The target is a CoA-binding protein from Bacteroidota.

Target sequence: MAHISSIKQFTSQKHIAVAGISRTPHKFGNAAFKELKKKGYTLYPISHHLEEFEGVKCYRDVSALPDDVSALLISTKPDQTRMLLDEARRKGIRNIWLQQGSADKETIREVKDAGDNVITGECILMFAEPAHFMHRTHAFFKKLVGNYPA

Starting minibinder sequence: SDLIREAEELLERFEEESRDLLELIEEFEKGLNDDDDDDDEQDRKAYEMLMKMYREYKRIYRALRRVLERMLQ

The two are predicted to dock like this:
């Protein structure tokens, strides 16, 4: 399980590229893009096949991304994942989320050894903003408990 | 009052988020039944996690409703 501080560092980035955009609408990359967009992130879809996705220009590769992109979600097959990781390092993108099944154990080891902020073993859809309503919910219940002291 | 209003606001947020989450789950179900899916493991893992999340949201929603109903009596 990834540490919560690494997860918070990733989800605090506002400009996130998404690799794994597909013409097939029922894919994780497509779903993650839509959900993150609803939650207020500025997203940059990477696709060789589409010129735009959900009204947003697609980028052919990581090198084409604007310089303000600071995080990359990868939901691709392992061989494509290795290429994307090399590109991300050259571009200076240091926040990487590897969706389950996107990277083999050797790739994960290499990326973690390189010192970038790499999240593995977690689903980004569980942690995306705005998690603050869950915090508000916990605080609300604490108020109710505080009204009935022991 | 403030607690009643806060409970109502939280209920609305959970209702909206649960609806959005259910739509996402239904999209994944279509993909899991499609034989030309290249990323079955990723989609299956995500589906399982989404279902757990949905069940938790429903549980919290019901708890908030019970609290609101008591506060309005």
């Amino acid at each position: 399980m990834a540490h919560i501080s690494s997860i918070k560092q990733f989800t605090s980035q506002k400009h996130i590229a998404v690799a794994g955009i597909s013409r097939t609408p029922h894919k994780f990359g497509n779903a993650a893009f839509k959900e993150l967009k609803k939650k207020g992130y500025t997203l940059y879809p990477i696709s060789h096949h589409l010129e735009e996705f959900e009204g947003v220009k697609c980028y052919r590769d990581v090198s084409a991304l604007p310089d303000d992109v600071s995080a990359l979600l990868i939901s691709t097959k392992p061989d494509q994942t290795r290429m994307l990781l090399d590109e991300a390092r050259r571009k200076g993108i240091r926040n990487i989320w590897l969706q389950q099944g996107s990277a083999d154990k050797e790739t994960i080891r290499e990326v973690k050894d390189a010192g970038d902020n790499v999240i593995t073993g977690e689903c980004i859809l569980m942690f995306a903003e705005p998690a603050h309503f869950m915090h508000r919910t916990h605080a609300f219940f604490k108020k109710l408990v505080g009204n009935y002291p022991a | 009052s403030d607690l009643i209003r806060e409970a109502e606001e939280l209920l609305e947020r959970f209702e909206e988020e649960s609806r959005d989450l259910l739509e996402l789950i239904e999209e994944f179900e279509k993909g899991l039944n499609d034989d030309d899916d290249d990323d079955d493991e990723q989609d299956r893992k995500a589906y399982e996690m989404l279902m757990k999340m949905y069940r938790e949201y429903k549980r919290i929603y019901r708890a908030l409703r019970r609290v609101l109903e008591r506060m309005l009596q």

All structures and effects on binding described here are computed predictions, not laboratory measurements.

The first step mutates the binder at three positions: Leu24→Trp, Glu27→Ile and Met53→Trp. The variant's predicted affinity rises above the starting design's. Trp24 keeps leucine's contact with target Ala31 and adds Glu35 and Leu125, while Trp53 extends from target Met126 to Pro130 and Met134. Ile27 trades a backbone hydrogen bond for packing against target His26. Broader nonpolar coverage is a plausible cause, and this variant becomes the parent sequence, on which further mutations are made.

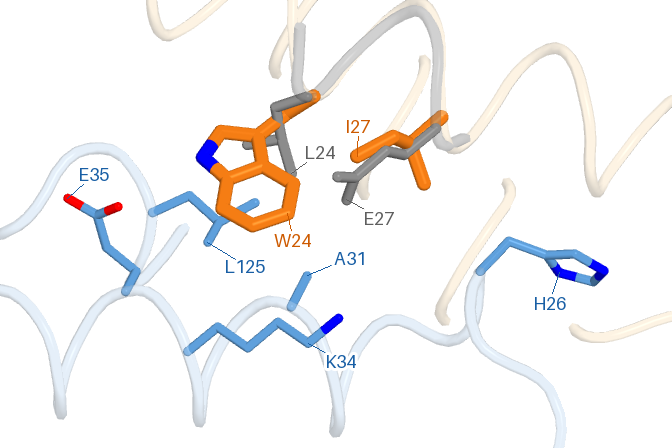
Leu24→Trp and Glu27→Ile near target His26, Ala31, Glu35 and Leu125, with old side chains gray, new ones orange and target residues blue. These views use one predicted model apiece and draw its polar contacts as dashes; only those that persist from model to model count as bonds in the text.

Phe28→Asn, Glu56→Val and Met71→Val bring a severe predicted impairment. The variant has no reliable bound arrangement, so its contacts cannot be read. In the parent, Glu56 and Met71 only graze the target, whereas the binder's Phe28 rests on the target's own Phe28 and Leu125. Losing that ring is the likeliest cause.

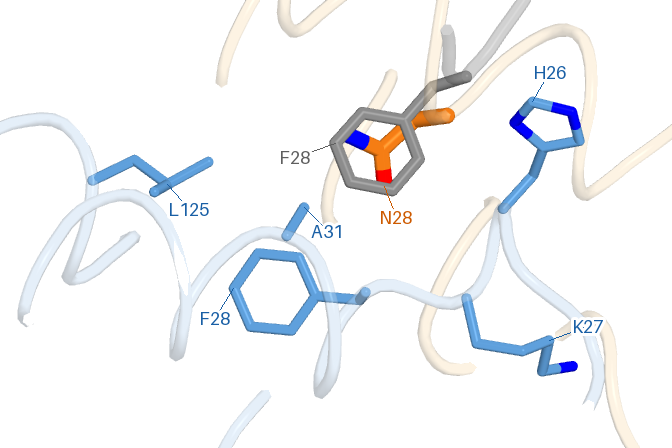
Phe28→Asn in the binder, with target Phe28, Ala31 and Leu125.

With Asp20→Lys and Val67→Ala in place, the target is predicted to be engaged better. Neither residue at position 20 makes a lasting contact, and Ala67 only brushes target Phe140 and Leu144, which valine packs against. Nearby, binder Ile60 gains target Thr137 and Met71 gains Leu144, so the smaller side chain may let the second helix settle. Both mutations join the parent sequence.

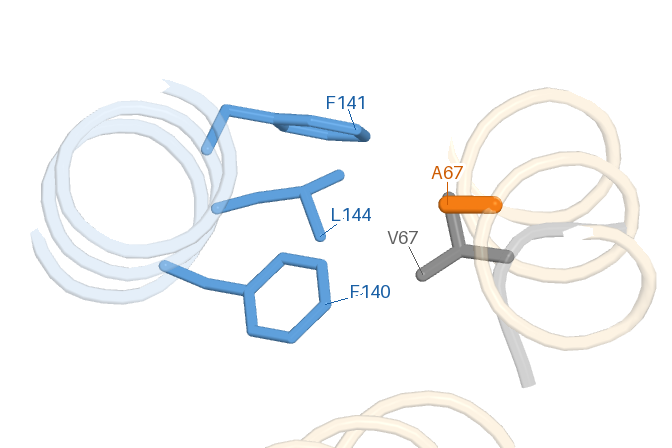
Val67→Ala beside target Phe140, Phe141 and Leu144.

The Glu6→Met, Met49→Trp, Trp53→Val variant falls below the parent in modelled affinity. Trp49 packs on target Glu122, Cys123 and Met126, more than methionine manages. However, Val53 gives up target Met1, Pro130 and Met134, and Met6 cannot keep the salt bridge to target Lys143. The new ring apparently fails to repay these losses.

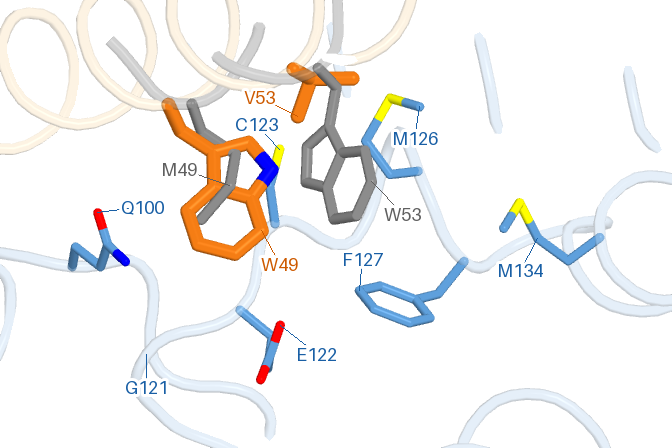
Met49→Trp and Trp53→Val with target Glu122, Cys123, Met126 and Met134.

For Phe28→Tyr, Asp43→Gln and Trp53→Leu, the prediction is a large impairment. Tyr28 hydrogen-bonds to the target backbone but leaves Ala31 and Leu125. Neutral Gln43 loses both the salt bridge to target Lys27 and the hydrogen bond to the target's Phe28 backbone. Leu53, like valine, misses target Pro130 and Met134. Any of these changes could contribute.

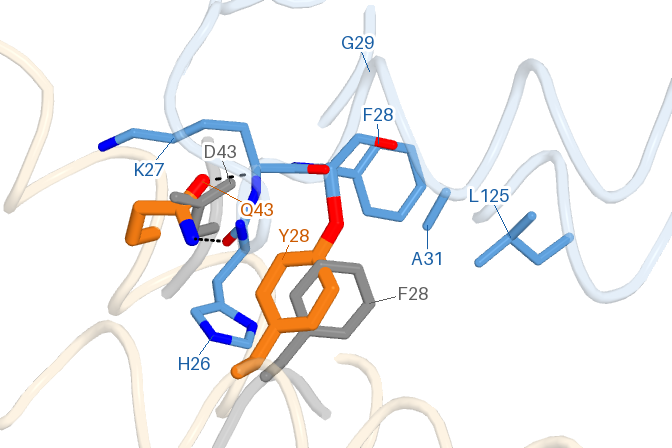
Binder Phe28→Tyr and Asp43→Gln near target Lys27, Phe28, Ala31 and Leu125.

With Ala7→Val, Phe14→Ala and Gln42→Val, modelled binding is stronger than the parent's. Val7 still meets target Phe140, and Ala14 still meets target Phe133, which binder Leu10 now also reaches. Val42 forfeits glutamine's hydrogen bonds to target Thr76, Gln99 and Gly101 but adds packing on target Phe28, suggesting that a compact nonpolar group suits this site. All three mutations are carried forward.

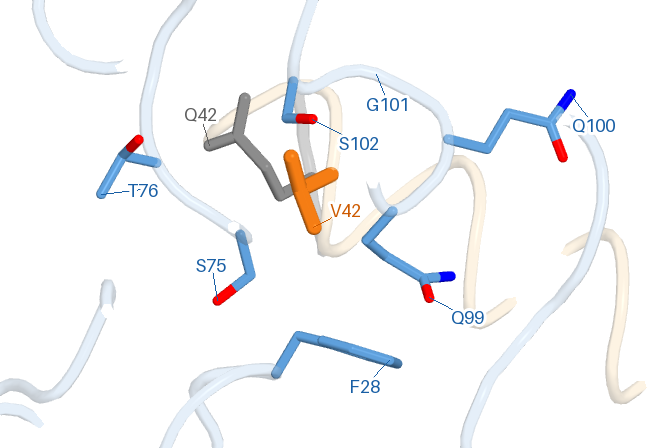
Gln42→Val among target Phe28, Ser75, Thr76, Gln99, Gly101 and Ser102.

The Leu10→Pro, Val42→Ala, Ala67→Thr variant's computed affinity sinks far below the parent's. Pro10 abandons target Arg136 and Phe140 and scarcely reaches Phe133; lacking an amide hydrogen, proline may also distort the first helix. Ala42 seems too short to fill valine's site and loses target Phe28. Thr67, like alanine, makes only glancing contact.

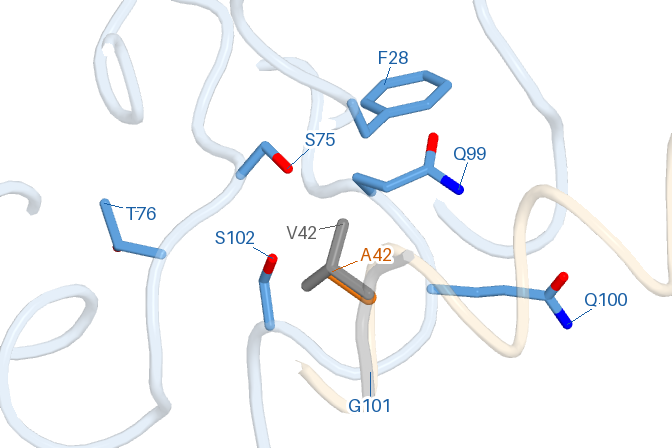
Val42→Ala with target Phe28, Ser75, Gln99 and Gly101.

Glu6→Leu, Ala14→Phe and Asp38→Trp amount to a predicted impairment. In the binder's loop, Trp38 packs on target His26 and Lys27, where aspartate only skims Lys27. But the binder shifts: Phe14 meets target Met134 and Phe141 instead of Phe133, Leu6 loses glutamate's hold on target Phe140 and Lys143, and binder Leu3 and Val7 leave Phe140. Dislodging the first helix probably outweighs the loop's gains.

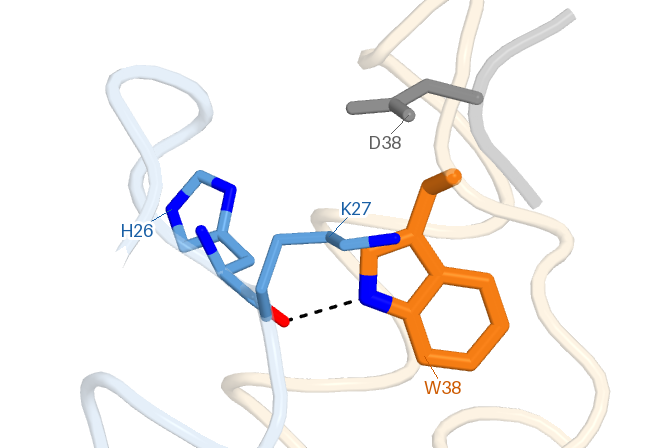
Asp38→Trp at target His26 and Lys27, with the old binder superimposed on the new pose.

With Met49→Ala and Tyr57→Thr, the target is predicted to be held less well. Met49 now packs on target Cys123 and Met126, and Tyr57 on target Phe133. Both replacements are shorter and make only faint contact, which likely leaves the second helix less snug.

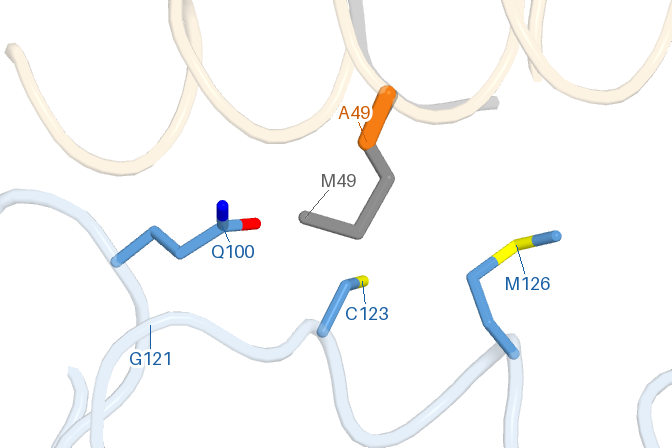
Met49→Ala near target Gln100, Cys123 and Met126.

The Glu17→Lys, Gly31→His variant has lower predicted affinity than the parent. Lys17 removes a like-charge pairing with target Glu129 while still packing on it, and His31 reaches target Lys27, where glycine only brushes His26. Both look helpful, and apart from binder Met49 losing target Met126, the contacts offer no explanation.

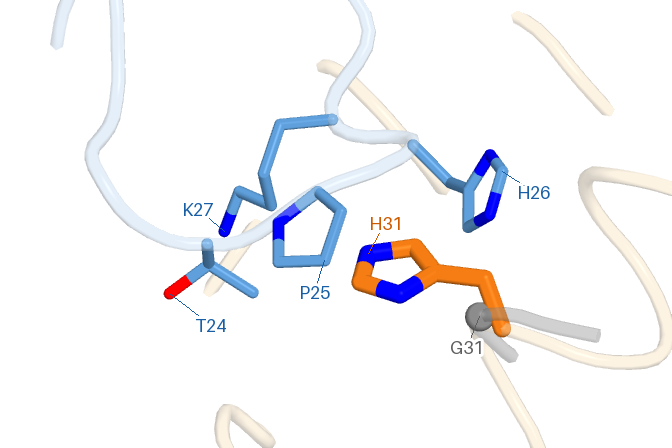
Gly31→His beside target His26 and Lys27.

Leu3→Gln, Val7→Tyr and Ala46→Ile give a large modelled impairment. Leu3 packs on target Phe140, Lys143, Asn147 and Tyr148, whereas polar Gln3 holds none of them, and bulky Tyr7 leaves Phe140. Ile46 adds target Cys123, but the binder moves and its Glu6 and Glu9 lose their salt bridges. The start of the first helix appears to be an anchor.

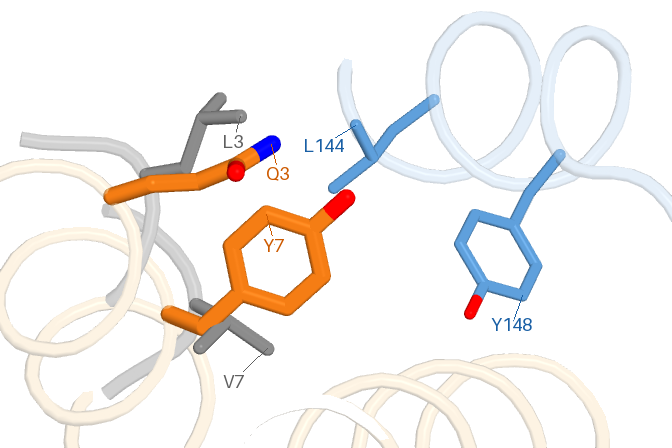
Leu3→Gln and Val7→Tyr with target Leu144 and Tyr148, the old binder overlaid on the new pose.

With Glu6→Pro, Leu10→Gly and Ala67→Leu, predicted binding is far weaker. Leu67 packs on target Leu144 more firmly than alanine does. Pro6, however, loses the bridge to target Lys143, and Gly10 has no side chain to cover target Phe133, Arg136 and Phe140. Proline and glycine also tend to destabilize helices, which may compound the loss.

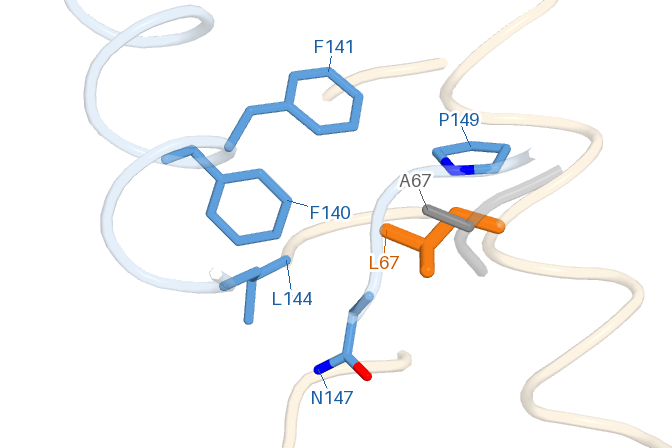
Ala67→Leu near target Phe140, Phe141 and Leu144.

The Lys45→Phe, Ala46→Ile, Leu64→Lys variant drops far below the parent in computed affinity. Phe45 adds target Gly101, and Ile46 again adds Cys123. Lys64 leaves the rings of target Phe140 and Phe141 for Leu144, Pro149 and the Tyr148 backbone, and the binder is displaced. A charge is probably ill suited to the aromatic patch that leucine covers.

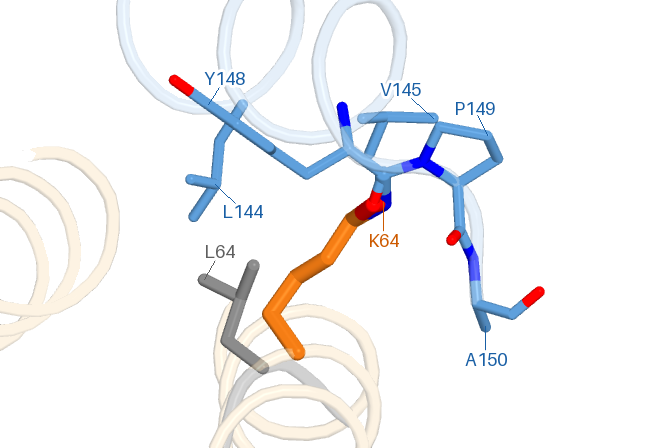
Leu64→Lys with target Leu144, Tyr148 and Pro149, the old binder superimposed on the new pose.

For Asp40→Glu and Met49→Val, the prediction is an impairment. Glu40 keeps the charge yet loses the salt bridge to target Lys27, so side-chain length seems to matter. Val49, like alanine, falls short of target Met126 and only grazes Cys123.

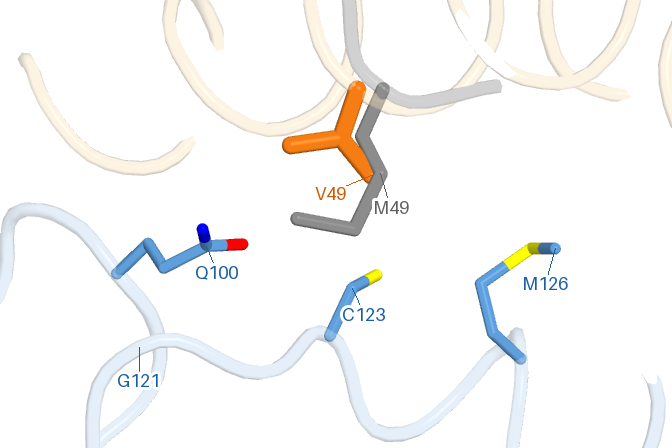
Met49→Val near target Gln100, Cys123 and Met126.

With Glu16→Arg, Ala46→Tyr and Leu50→Ala, the target is predicted to be bound more tightly. Position 16 makes no stable contact before or after. Alanine at 46 packs only on target Phe28, whereas tyrosine also spans Cys123, Leu125 and Met126, going further than isoleucine. Ala50 largely withdraws from Met126, perhaps making room for the ring. This variant becomes the parent sequence.

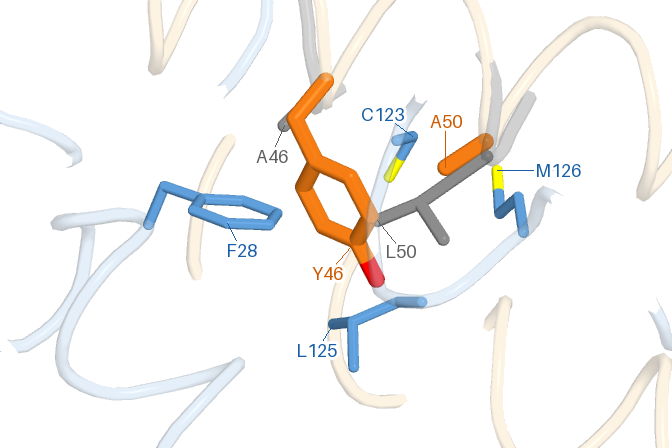
Ala46→Tyr and Leu50→Ala against target Phe28, Cys123, Leu125 and Met126.

The Arg13→Glu, Leu21→Tyr, Asp39→Asn variant's modelled affinity is below the parent's. Glu13 turns a like-charge encounter with target Arg136 into a salt bridge, but surrenders arginine's bridge to target Glu129 and hydrogen bond to His132. Tyr21 meets target Met126 just as leucine does, and Asn39 gains a hydrogen bond to target His26. The exchange at position 13 is the likeliest cost.

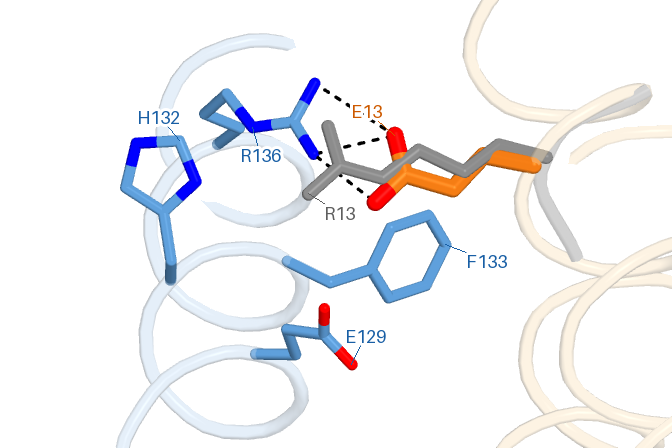
Arg13→Glu among target Glu129, His132, Phe133 and Arg136.

Arg13→Glu, Tyr46→Ala and Trp53→Gln produce a severe predicted impairment. Glu13 makes the same exchange, Ala46 retains only target Phe28, and Gln53 only target Met126. Stripping two rings from this nonpolar surface plausibly explains the steeper fall.

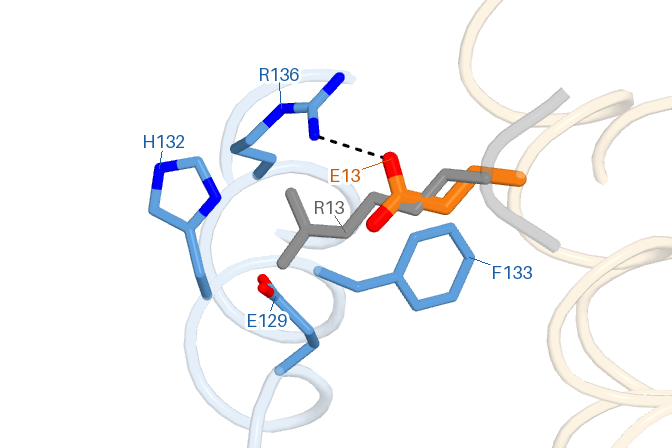
Arg13→Glu with target Glu129, His132, Phe133 and Arg136.

The best design is therefore the one completed by Glu16→Arg, Ala46→Tyr and Leu50→Ala. It has a confidently modelled interface and is predicted to bind far better than the starting design.

Final sequence: SDLIREVEELLERAERESRKLLEWIEIFEKGLNDDDDDDDEVDRKYYEMAMKWYREYKRIYRALRRALERMLQ

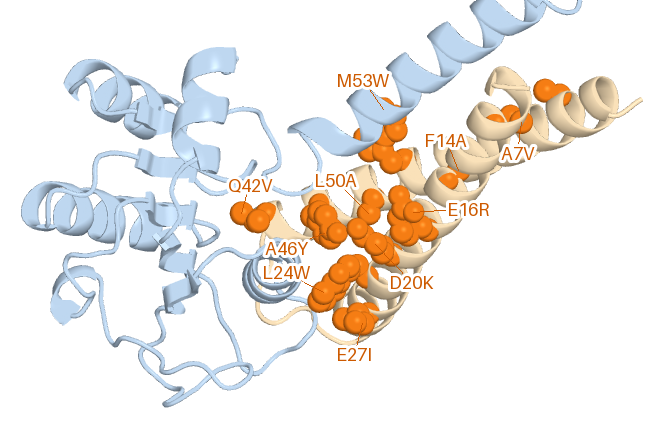
The final complex, with the target pale blue, the binder pale orange and side chains that differ from the start as orange spheres.

Because mutations are always tested in groups, each position's role remains an inference. The predictions favor large aromatics across the target's nonpolar surface: binder Trp24 on Ala31, Phe28 on the target's Phe28, Tyr46 over Cys123 to Met126, and Trp53 on Met126, Pro130 and Met134. Binder Met49 supplies flexible reach beside them, Tyr57 covers target Phe133, and compact Val42 fits near target Gly101. Around target Phe140 they favor aliphatic Leu3, Val7, Leu10 and Leu64, with alanine sufficient at binder positions 14, 50 and 67.

The favored charges pair binder Glu6 with target Lys143, Arg13 with target Glu129, and Asp40 and Asp43 with target Lys27. The predictions weigh against proline or glycine in the first helix's contact face, polar groups at the nonpolar anchors, shorter side chains at binder positions 49 and 53, and added bulk that comes at the price of the hold on target Phe140.